# Side-chain changes in a minibinder against the molybdopterin synthase sulfur carrier subunit

The target is the molybdopterin synthase sulfur carrier subunit.

Target sequence: MTIELRFFASVREQLGVAEERAEVPADVRTVGELRHWLIQRGGPWAEALAEGRALRMAVDHAVARPDTAIADGCEVAFFPPVTGG

Starting binder sequence: GKLSDDEKKELNEIVNSFKLLGKDLESQEVFVKLLSNFFKKHRKKLTKEQAEEILRPMEIYYKNLKKEAEKTGDKKLRKKAEEAREEIKRLRQ

Predicted starting complex, target first:
Amino acid sequence: MTIELRFFASVREQLGVAEERAEVPADVRTVGELRHWLIQRGGPWAEALAEGRALRMAVDHAVARPDTAIADGCEVAFFPPVTGG
Amino acid sequence: GKLSDDEKKELNEIVNSFKLLGKDLESQEVFVKLLSNFFKKHRKKLTKEQAEEILRPMEIYYKNLKKEAEKTGDKKLRKKAEEAREEIKRLRQ
Repeated sequence: MTIELRFFASVREQLGVAEERAEVPADVRTVGELRHWLIQRGGPWAEALAEGRALRMAVDHAVARPDTAIADGCEVAFFPPVTGG
Repeated sequence: GKLSDDEKKELNEIVNSFKLLGKDLESQEVFVKLLSNFFKKHRKKLTKEQAEEILRPMEIYYKNLKKEAEKTGDKKLRKKAEEAREEIKRLRQ
């Protein structure tokens, strides 16, 4: 399935990528699984999206949790939380 | 208003994300769309003050789009400004 990825703030800066249209395996079904799949690319992906980092995610312009479903053609955004100022 | 504590936290986080992470038009667009969807989802539960907390970032984004479209002559930015204005009008109704 095709997912529209968008990256903001420090995530964008670390990856050097603002957006990407990705071909994602059908067995990747949630935004948490998508994050893990992207981590497997290694390098800046593994660092920027590391499971231990506090990140916020949105699916189709709604705040998402790790178990939020993704679907073909959806947009997924990754950005840092703002509580740390 | 009738928002739950979790819904209030979500609203505050999105508003703060716009203020602190909305450094360019593309980033502002993401947070404005999150705010618009929050408004539509919770319309009946919003106080007047909470509705204005959502609409204010959307107005700022509209003004920034309009300014950049006028500066650059970019037709894509002009279309986005028109869409943003229409969305604000729909939500105020």

Every structure and binding outcome described here is a computational prediction, not a measurement.

## 1. Ile14 to Lys

Ile14, in the binder's first helix, rests against target Val63. On this prediction, Lys would make binding much weaker than in the baseline, the best design so far, which here is the starting binder. The mutant has no reliable pose. A charged group is probably costly beside a valine, which cannot compensate for the water it loses.

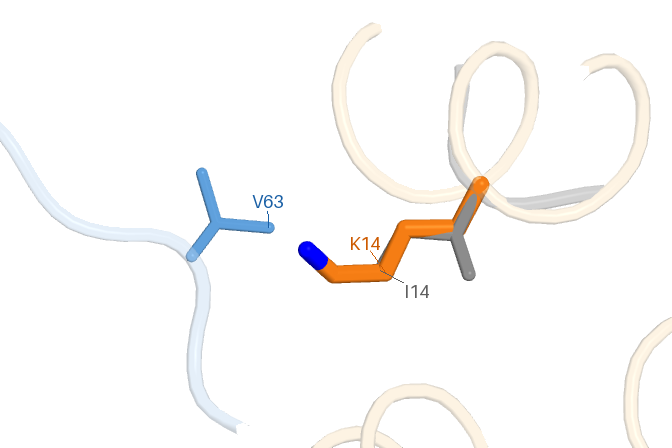
Ile14 to Lys near target Val63, overlaid on the baseline pose, with the old side chain gray, the new one orange and target residues blue. These views use one predicted model apiece and draw its polar contacts as dashes; some don't hold up in repeat predictions, and the text doesn't count them.

## 2. Glu10 to Phe and Leu20 to Ala

In the first helix, Glu10 touches target Val63 and Leu20 touches target Val82. Together the mutations probably impair binding severely, and no dependable pose emerges. The ring may crowd Val63, or alanine may leave Val82 uncovered; the effects cannot be separated.

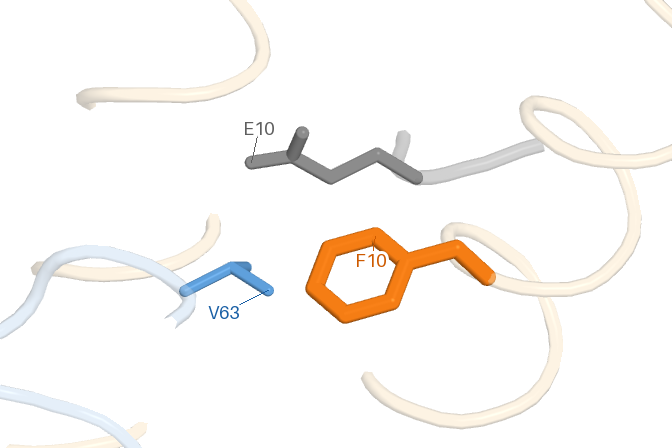
Glu10 to Phe beside target Val63.

## 3. Glu26 to Gln and Leu34 to Glu

In the second helix, Glu26 forms salt bridges with target Arg6 and Arg12, although it also lies near the like-charged target Glu19. Leu34 meets target His61 and Ala62. The predicted effect on binding, judged against the baseline, is a large reduction. The mutant's placement is uncertain. Removing a paired charge and putting a charge into a nonpolar contact could each be responsible.

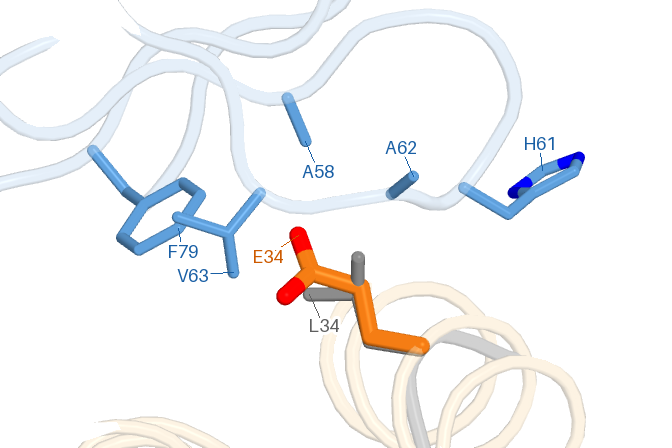
Leu34 to Glu, overlaid on the baseline pose, with target Ala58, His61, Ala62, Val63 and Phe79.

## 4. Leu21 to Lys and Leu34 to Phe

Leu21, in the loop between the first two helices, nestles among target Ala9, Phe79, Pro80 and Val82, while Leu34 contacts target His61 and Ala62. Predicted affinity turns out far lower, with no trustworthy pose. Lysine seems ill suited to such nonpolar surroundings, and phenylalanine may be too large for its site.

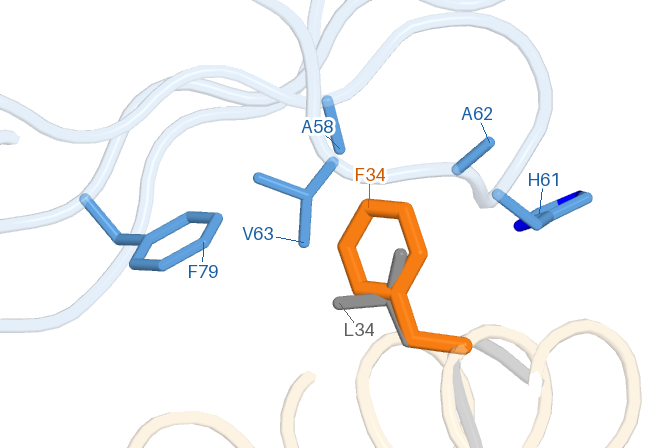
Leu34 to Phe, overlaid on the baseline pose, with target Ala58, His61, Ala62, Val63 and Phe79.

## 5. Glu26 to Tyr

Glu26, the partner of target Arg6 and Arg12, now changes alone. On this prediction, Tyr would make binding much weaker. The complex cannot be modelled with confidence. Any relief from repulsion by target Glu19 apparently fails to offset the lost salt bridges and added bulk.

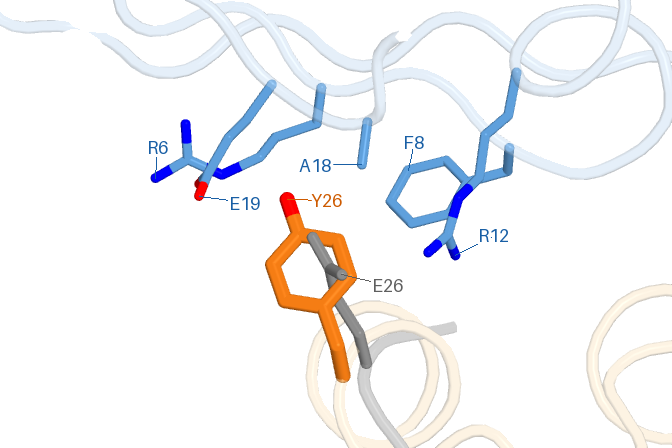
Glu26 to Tyr with target Arg6, Phe8, Arg12 and Glu19.

## 6. Glu13 to Arg and Glu29 to Asp

Binder Glu13, in the first helix, lies against target Arg56 and forms a salt bridge with it. Glu29, in the second, has no persistent target contact. The pair probably impairs binding greatly, and the pose is unresolved. Turning attraction to Arg56 into repulsion is the likelier cause, though neither mutation is tested alone.

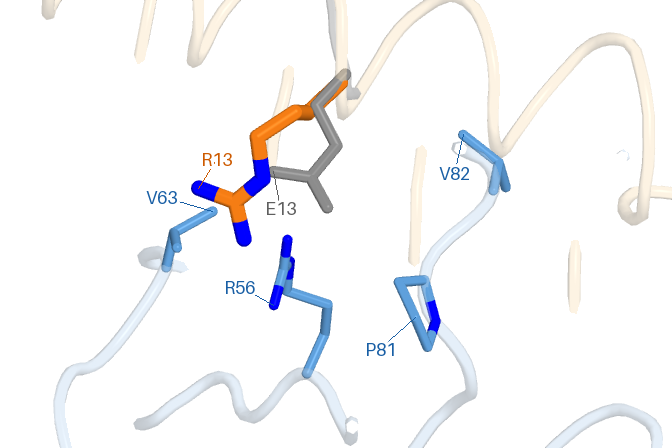
Glu13 to Arg, overlaid on the baseline pose, with target Arg56, Val63, Pro81 and Val82.

## 7. Leu21 to Tyr

Leu21 sits among target Ala9, Phe79, Pro80 and Val82. The computed effect of Tyr on binding, relative to the baseline, is a reduction. No reliable pose results. A long, rigid ring may be harder to accommodate here than leucine.

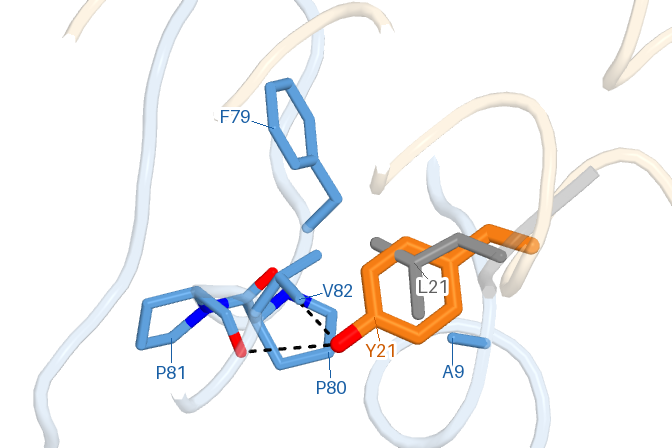
Leu21 to Tyr with target Ala9, Phe79, Pro80, Pro81 and Val82.

## 8. Ile14 to Tyr and Ser27 to Ala

Ile14 contacts target Val63, and Ser27, in the second helix, contacts target Phe8. Predicted affinity after these mutations turns out far lower, and the binder's position is uncertain. Either the added bulk at 14 or the missing hydroxyl at 27 could be the reason.

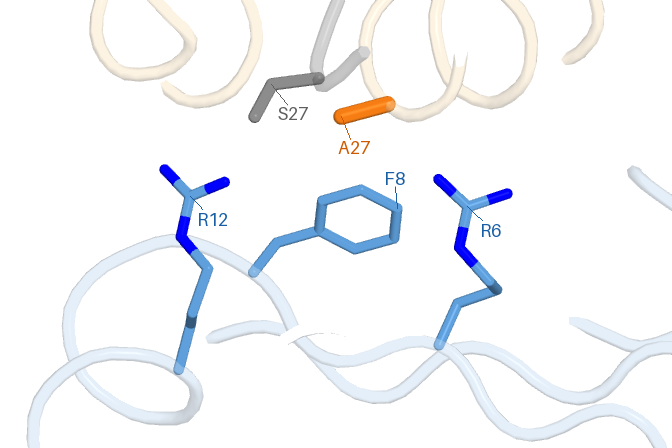
Ser27 to Ala with target Arg6, Phe8 and Arg12.

## 9. Asp24 to Asn

Asp24, in the same binder loop as Leu21, forms a salt bridge with target Arg12. On this prediction, Asn would make binding weaker. The mutant lacks a dependable pose. Because asparagine keeps nearly the same shape, the negative charge is probably what matters.

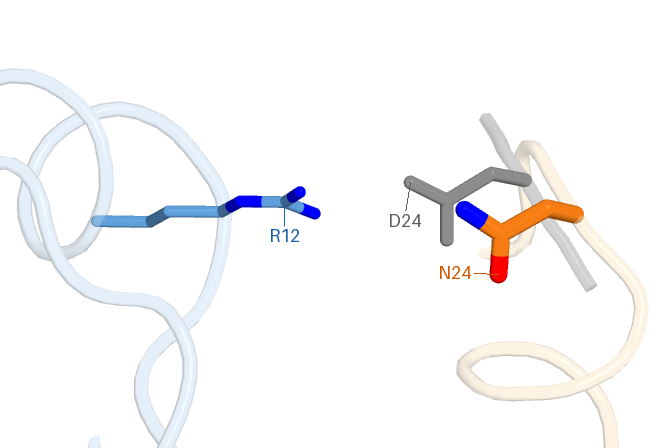
Asp24 to Asn beside target Arg12.

## 10. Lys33 to Asn

Lys33, in the second helix, leans on target His61. Asn probably makes little or no difference to binding, and the baseline stands. The shorter side chain still reaches His61, suggesting that this contact needs neither lysine's length nor its charge.

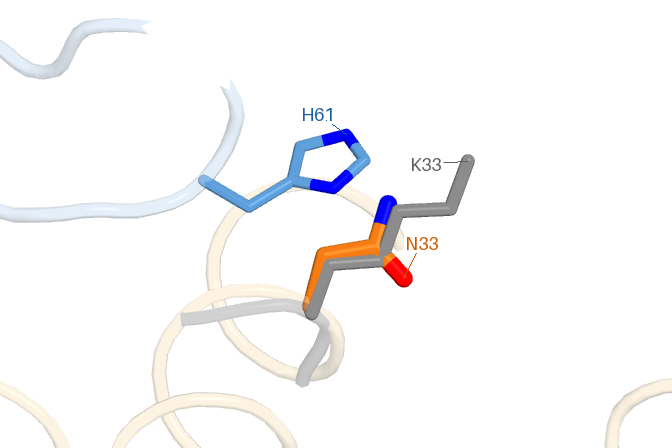
Lys33 to Asn beside target His61.

## 11. Leu20 to Val and Glu26 to Ile

Leu20 touches target Val82, and Glu26 pairs with target Arg6 and Arg12. Against the baseline, the modelled effect on binding is a reduction. Val20 keeps its contact, but Ile26 only grazes target Arg6, Phe8 and Glu19, and binder Leu21 loses target Pro80. The missing salt bridges are a plausible cause, although the smaller residue at 20 may contribute.

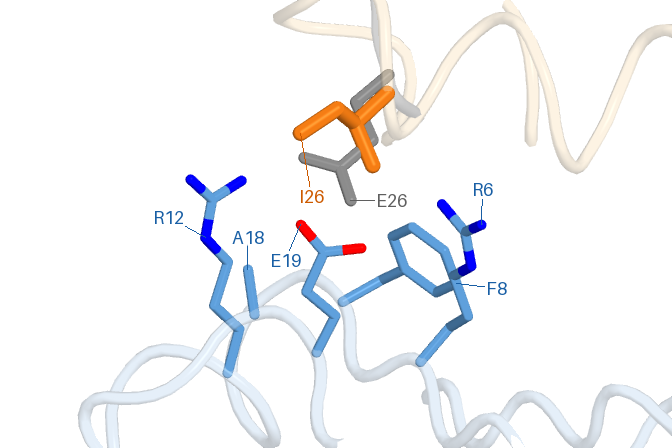
Glu26 to Ile with target Arg6, Phe8, Arg12 and Glu19.

## 12. Leu34 to Ile

Leu34 rests against target His61 and Ala62. Predicted affinity with Ile turns out far higher, and this mutant becomes the baseline.

Ile34 keeps His61 and reaches target Ala58 in place of Ala62. Binder Glu10 gains packing and a salt bridge with target Arg56, while binder Glu13 trades its packing against Arg56 for target Pro81. Ile14 loses target Val63, and Leu21 loses target Pro80. Isoleucine has leucine's size but branches nearer the backbone, which may let the helices settle more favorably.

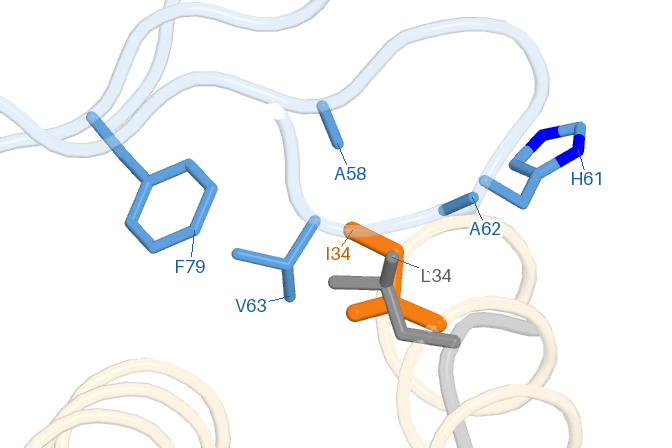
Leu34 to Ile with target Ala58, His61, Ala62, Val63 and Phe79.

## 13. Leu21 to Tyr and Arg78 to Lys

In the new baseline, neither Leu21 nor the fourth helix's Arg78 touches the target consistently. On this prediction, the mutations would make binding weaker.

Lys78 makes no steady contact either. Tyr21 meets target Ala9, Pro80 and Val82 and hydrogen-bonds to the backbone of target Pro80 and Pro81. Binder Glu13, Ile14 and Glu26 gain packing against target Arg56, Val63 and Arg6, respectively. However, Glu10 loses its hold on Arg56 and Ile14 leaves target Phe79, which may outweigh the gains.

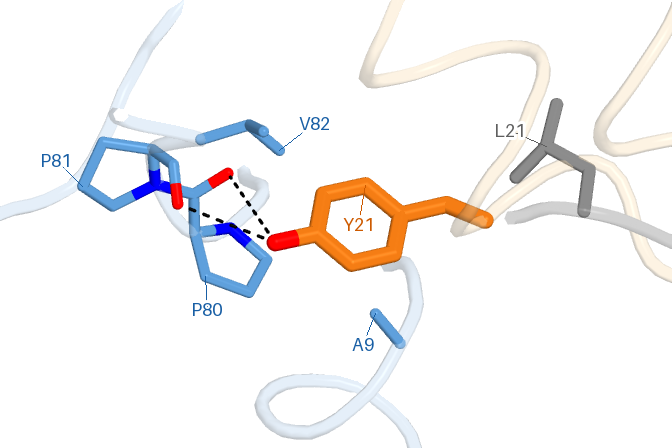
Leu21 to Tyr, with the old binder overlaid on the new pose, beside target Ala9, Pro80, Pro81 and Val82.

## 14. Leu20 to Tyr

Leu20 still lies against target Val82. Tyr probably impairs binding severely. The new ring makes no lasting target contact, so in this setting it appears to give up a nonpolar contact without replacing it.

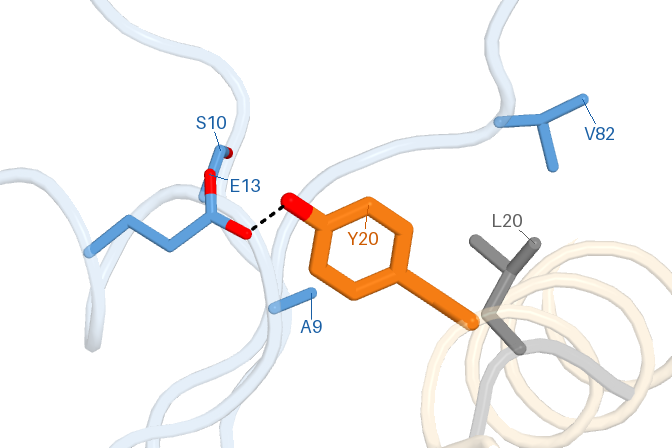
Leu20 to Tyr with target Ala9, Ser10, Glu13 and Val82.

## 15. Ser4 to Asn and Leu20 to Tyr

Ser4, in the binder's opening loop, has no regular target contact, while Leu20 touches target Val82. The predicted effect on binding, judged against the baseline, is a large reduction. Asn4 makes no steady contact, and packing against target Arg56 passes from binder Glu10 to Glu13. Tyr20 does reach Val82 here, so loss of that contact cannot fully explain how the tyrosine mutants fare.

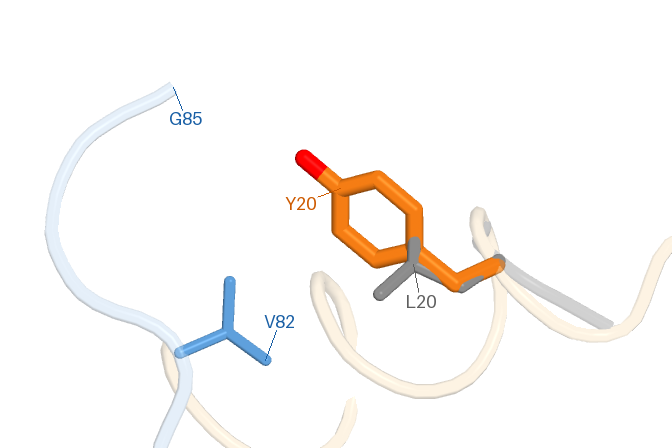
Leu20 to Tyr with target Val82 and Gly85.

## 16. Leu21 to Tyr

Leu21, which lacks a steady target contact in this baseline, now changes without Arg78. Computed affinity turns out lower. Tyr21 makes the contacts seen in mutant 13 and adds target Phe79. The same rearrangement follows, with Glu10 parting from target Arg56 and Ile14 from Phe79. Tyrosine alone is thus enough for the predicted loss, perhaps because fitting its ring disturbs the first helix.

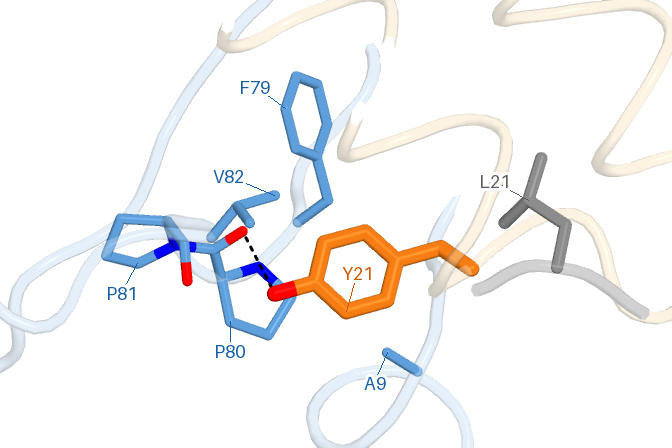
Leu21 to Tyr, with the old binder overlaid on the new pose, beside target Ala9, Phe79, Pro80, Pro81 and Val82.

## 17. Ala51 to Lys

Ala51, in the binder's third helix, has no persistent target contact. On this prediction, Lys would leave binding about the same, and it is not carried forward. Lys51 is also clear of the target, which probably explains the tolerance.

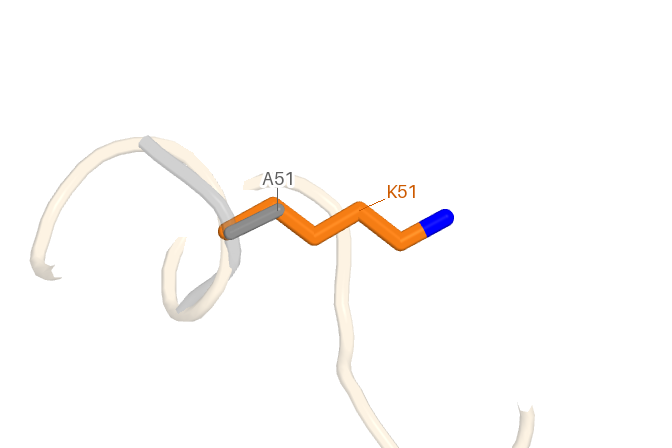
Ala51 to Lys, with no target residue near enough to be drawn.

## 18. Leu20 to Phe and Val30 to Leu

Leu20 contacts target Val82, and Val30, in the second helix, contacts target Phe8. The pair probably impairs binding.

Both contacts survive, with Phe20 adding target Gly84 and Leu30 adding target Ala77 and Phe79. The binder shifts, bringing its Ser17 to Val82 and its Ile34 to Phe79, but pulling Glu10 from target Arg56 and Glu13 from target Pro81. The larger side chains seem to gain local packing at the expense of the overall fit.

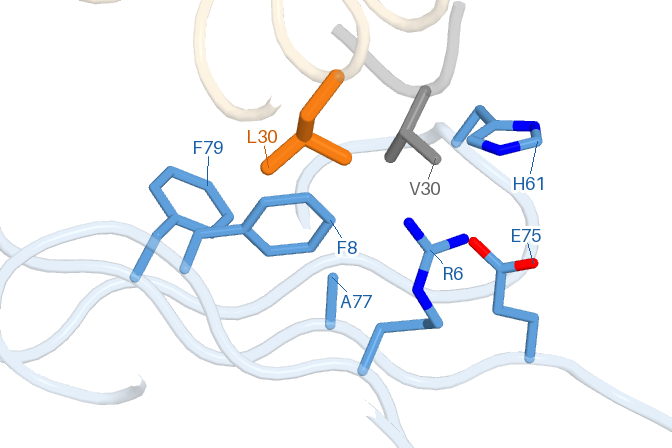
Val30 to Leu with target Phe8, His61, Ala77 and Phe79.

## 19. Glu10 to Ile and Leu20 to Tyr

Glu10 lies against target Arg56 and Val63 and forms a salt bridge with the arginine, while Leu20 touches target Val82. The predicted effect on binding, judged against the baseline, is an improvement, and both mutations are kept.

Ile10 retains the packing without the salt bridge, and Tyr20 contacts Val82. Binder Lys9 comes near Arg56, a potentially repulsive pairing. Since Tyr20 alone is strongly unfavorable in prediction, Ile10 makes the difference in this background, perhaps by better covering Val63 and the hydrocarbon stem of Arg56. Ile10 is never tried with Leu20, so whether tyrosine adds anything is unknown.

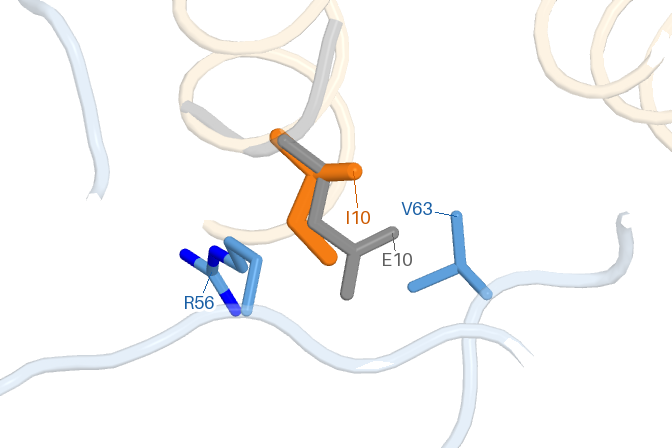
Glu10 to Ile with target Arg56 and Val63.

## The resulting design

The best design carries Glu10 to Ile, Leu20 to Tyr and Leu34 to Ile. It has a confidently modelled interface and is predicted to bind far better than the starting binder.

Final sequence: GKLSDDEKKILNEIVNSFKYLGKDLESQEVFVKILSNFFKKHRKKLTKEQAEEILRPMEIYYKNLKKEAEKTGDKKLRKKAEEAREEIKRLRQ

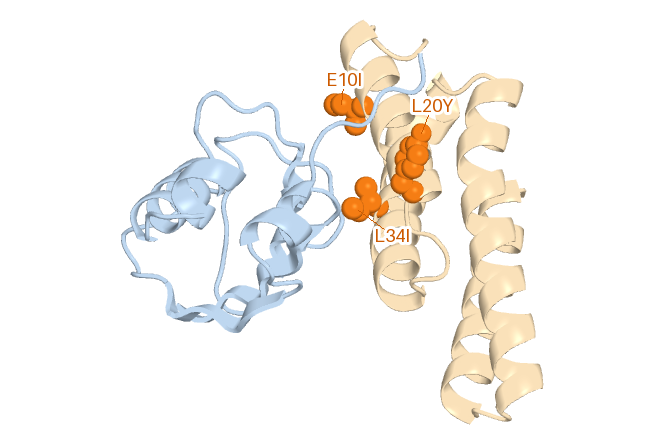
The final complex, with the target pale blue, the binder pale orange and side chains that differ from the start as orange spheres.

## What the predictions favor for this target

The binder's first two helices and their connecting loop carry the interface. The predictions favor medium-sized, branched nonpolar side chains: Ile34 against target Ala58 and His61, Ile10 against target Arg56 and Val63, Ile14 against target Phe79, and Val30 against target Phe8. Binder Phe31 covers both target phenylalanines but is never varied. Position 20 meets target Val82, with tyrosine favored only in the company of Ile10.

Acidic residues are favored near the target's arginines, with Glu13 at Arg56 and Asp24 at Arg12. Glu26 is also worth keeping, since every mutant replacing it fares worse, although it has no steady contact in the final model. Binder Ser27 hydrogen-bonds to target Arg12, and Asn16 and Asn37 to the backbone of target Val82 and His61, respectively. Positions 33 and 51 tolerate the changes tried.

The predictions disfavor lysine at 14, tyrosine at 21 and a neutral residue at 24. Mutants that include a charge or ring at 34, phenylalanine at 10 or arginine at 13 also fare poorly, though each has a second mutation. Added bulk deserves caution even when it creates contacts, because the modelled interface can lose more elsewhere than it gains locally.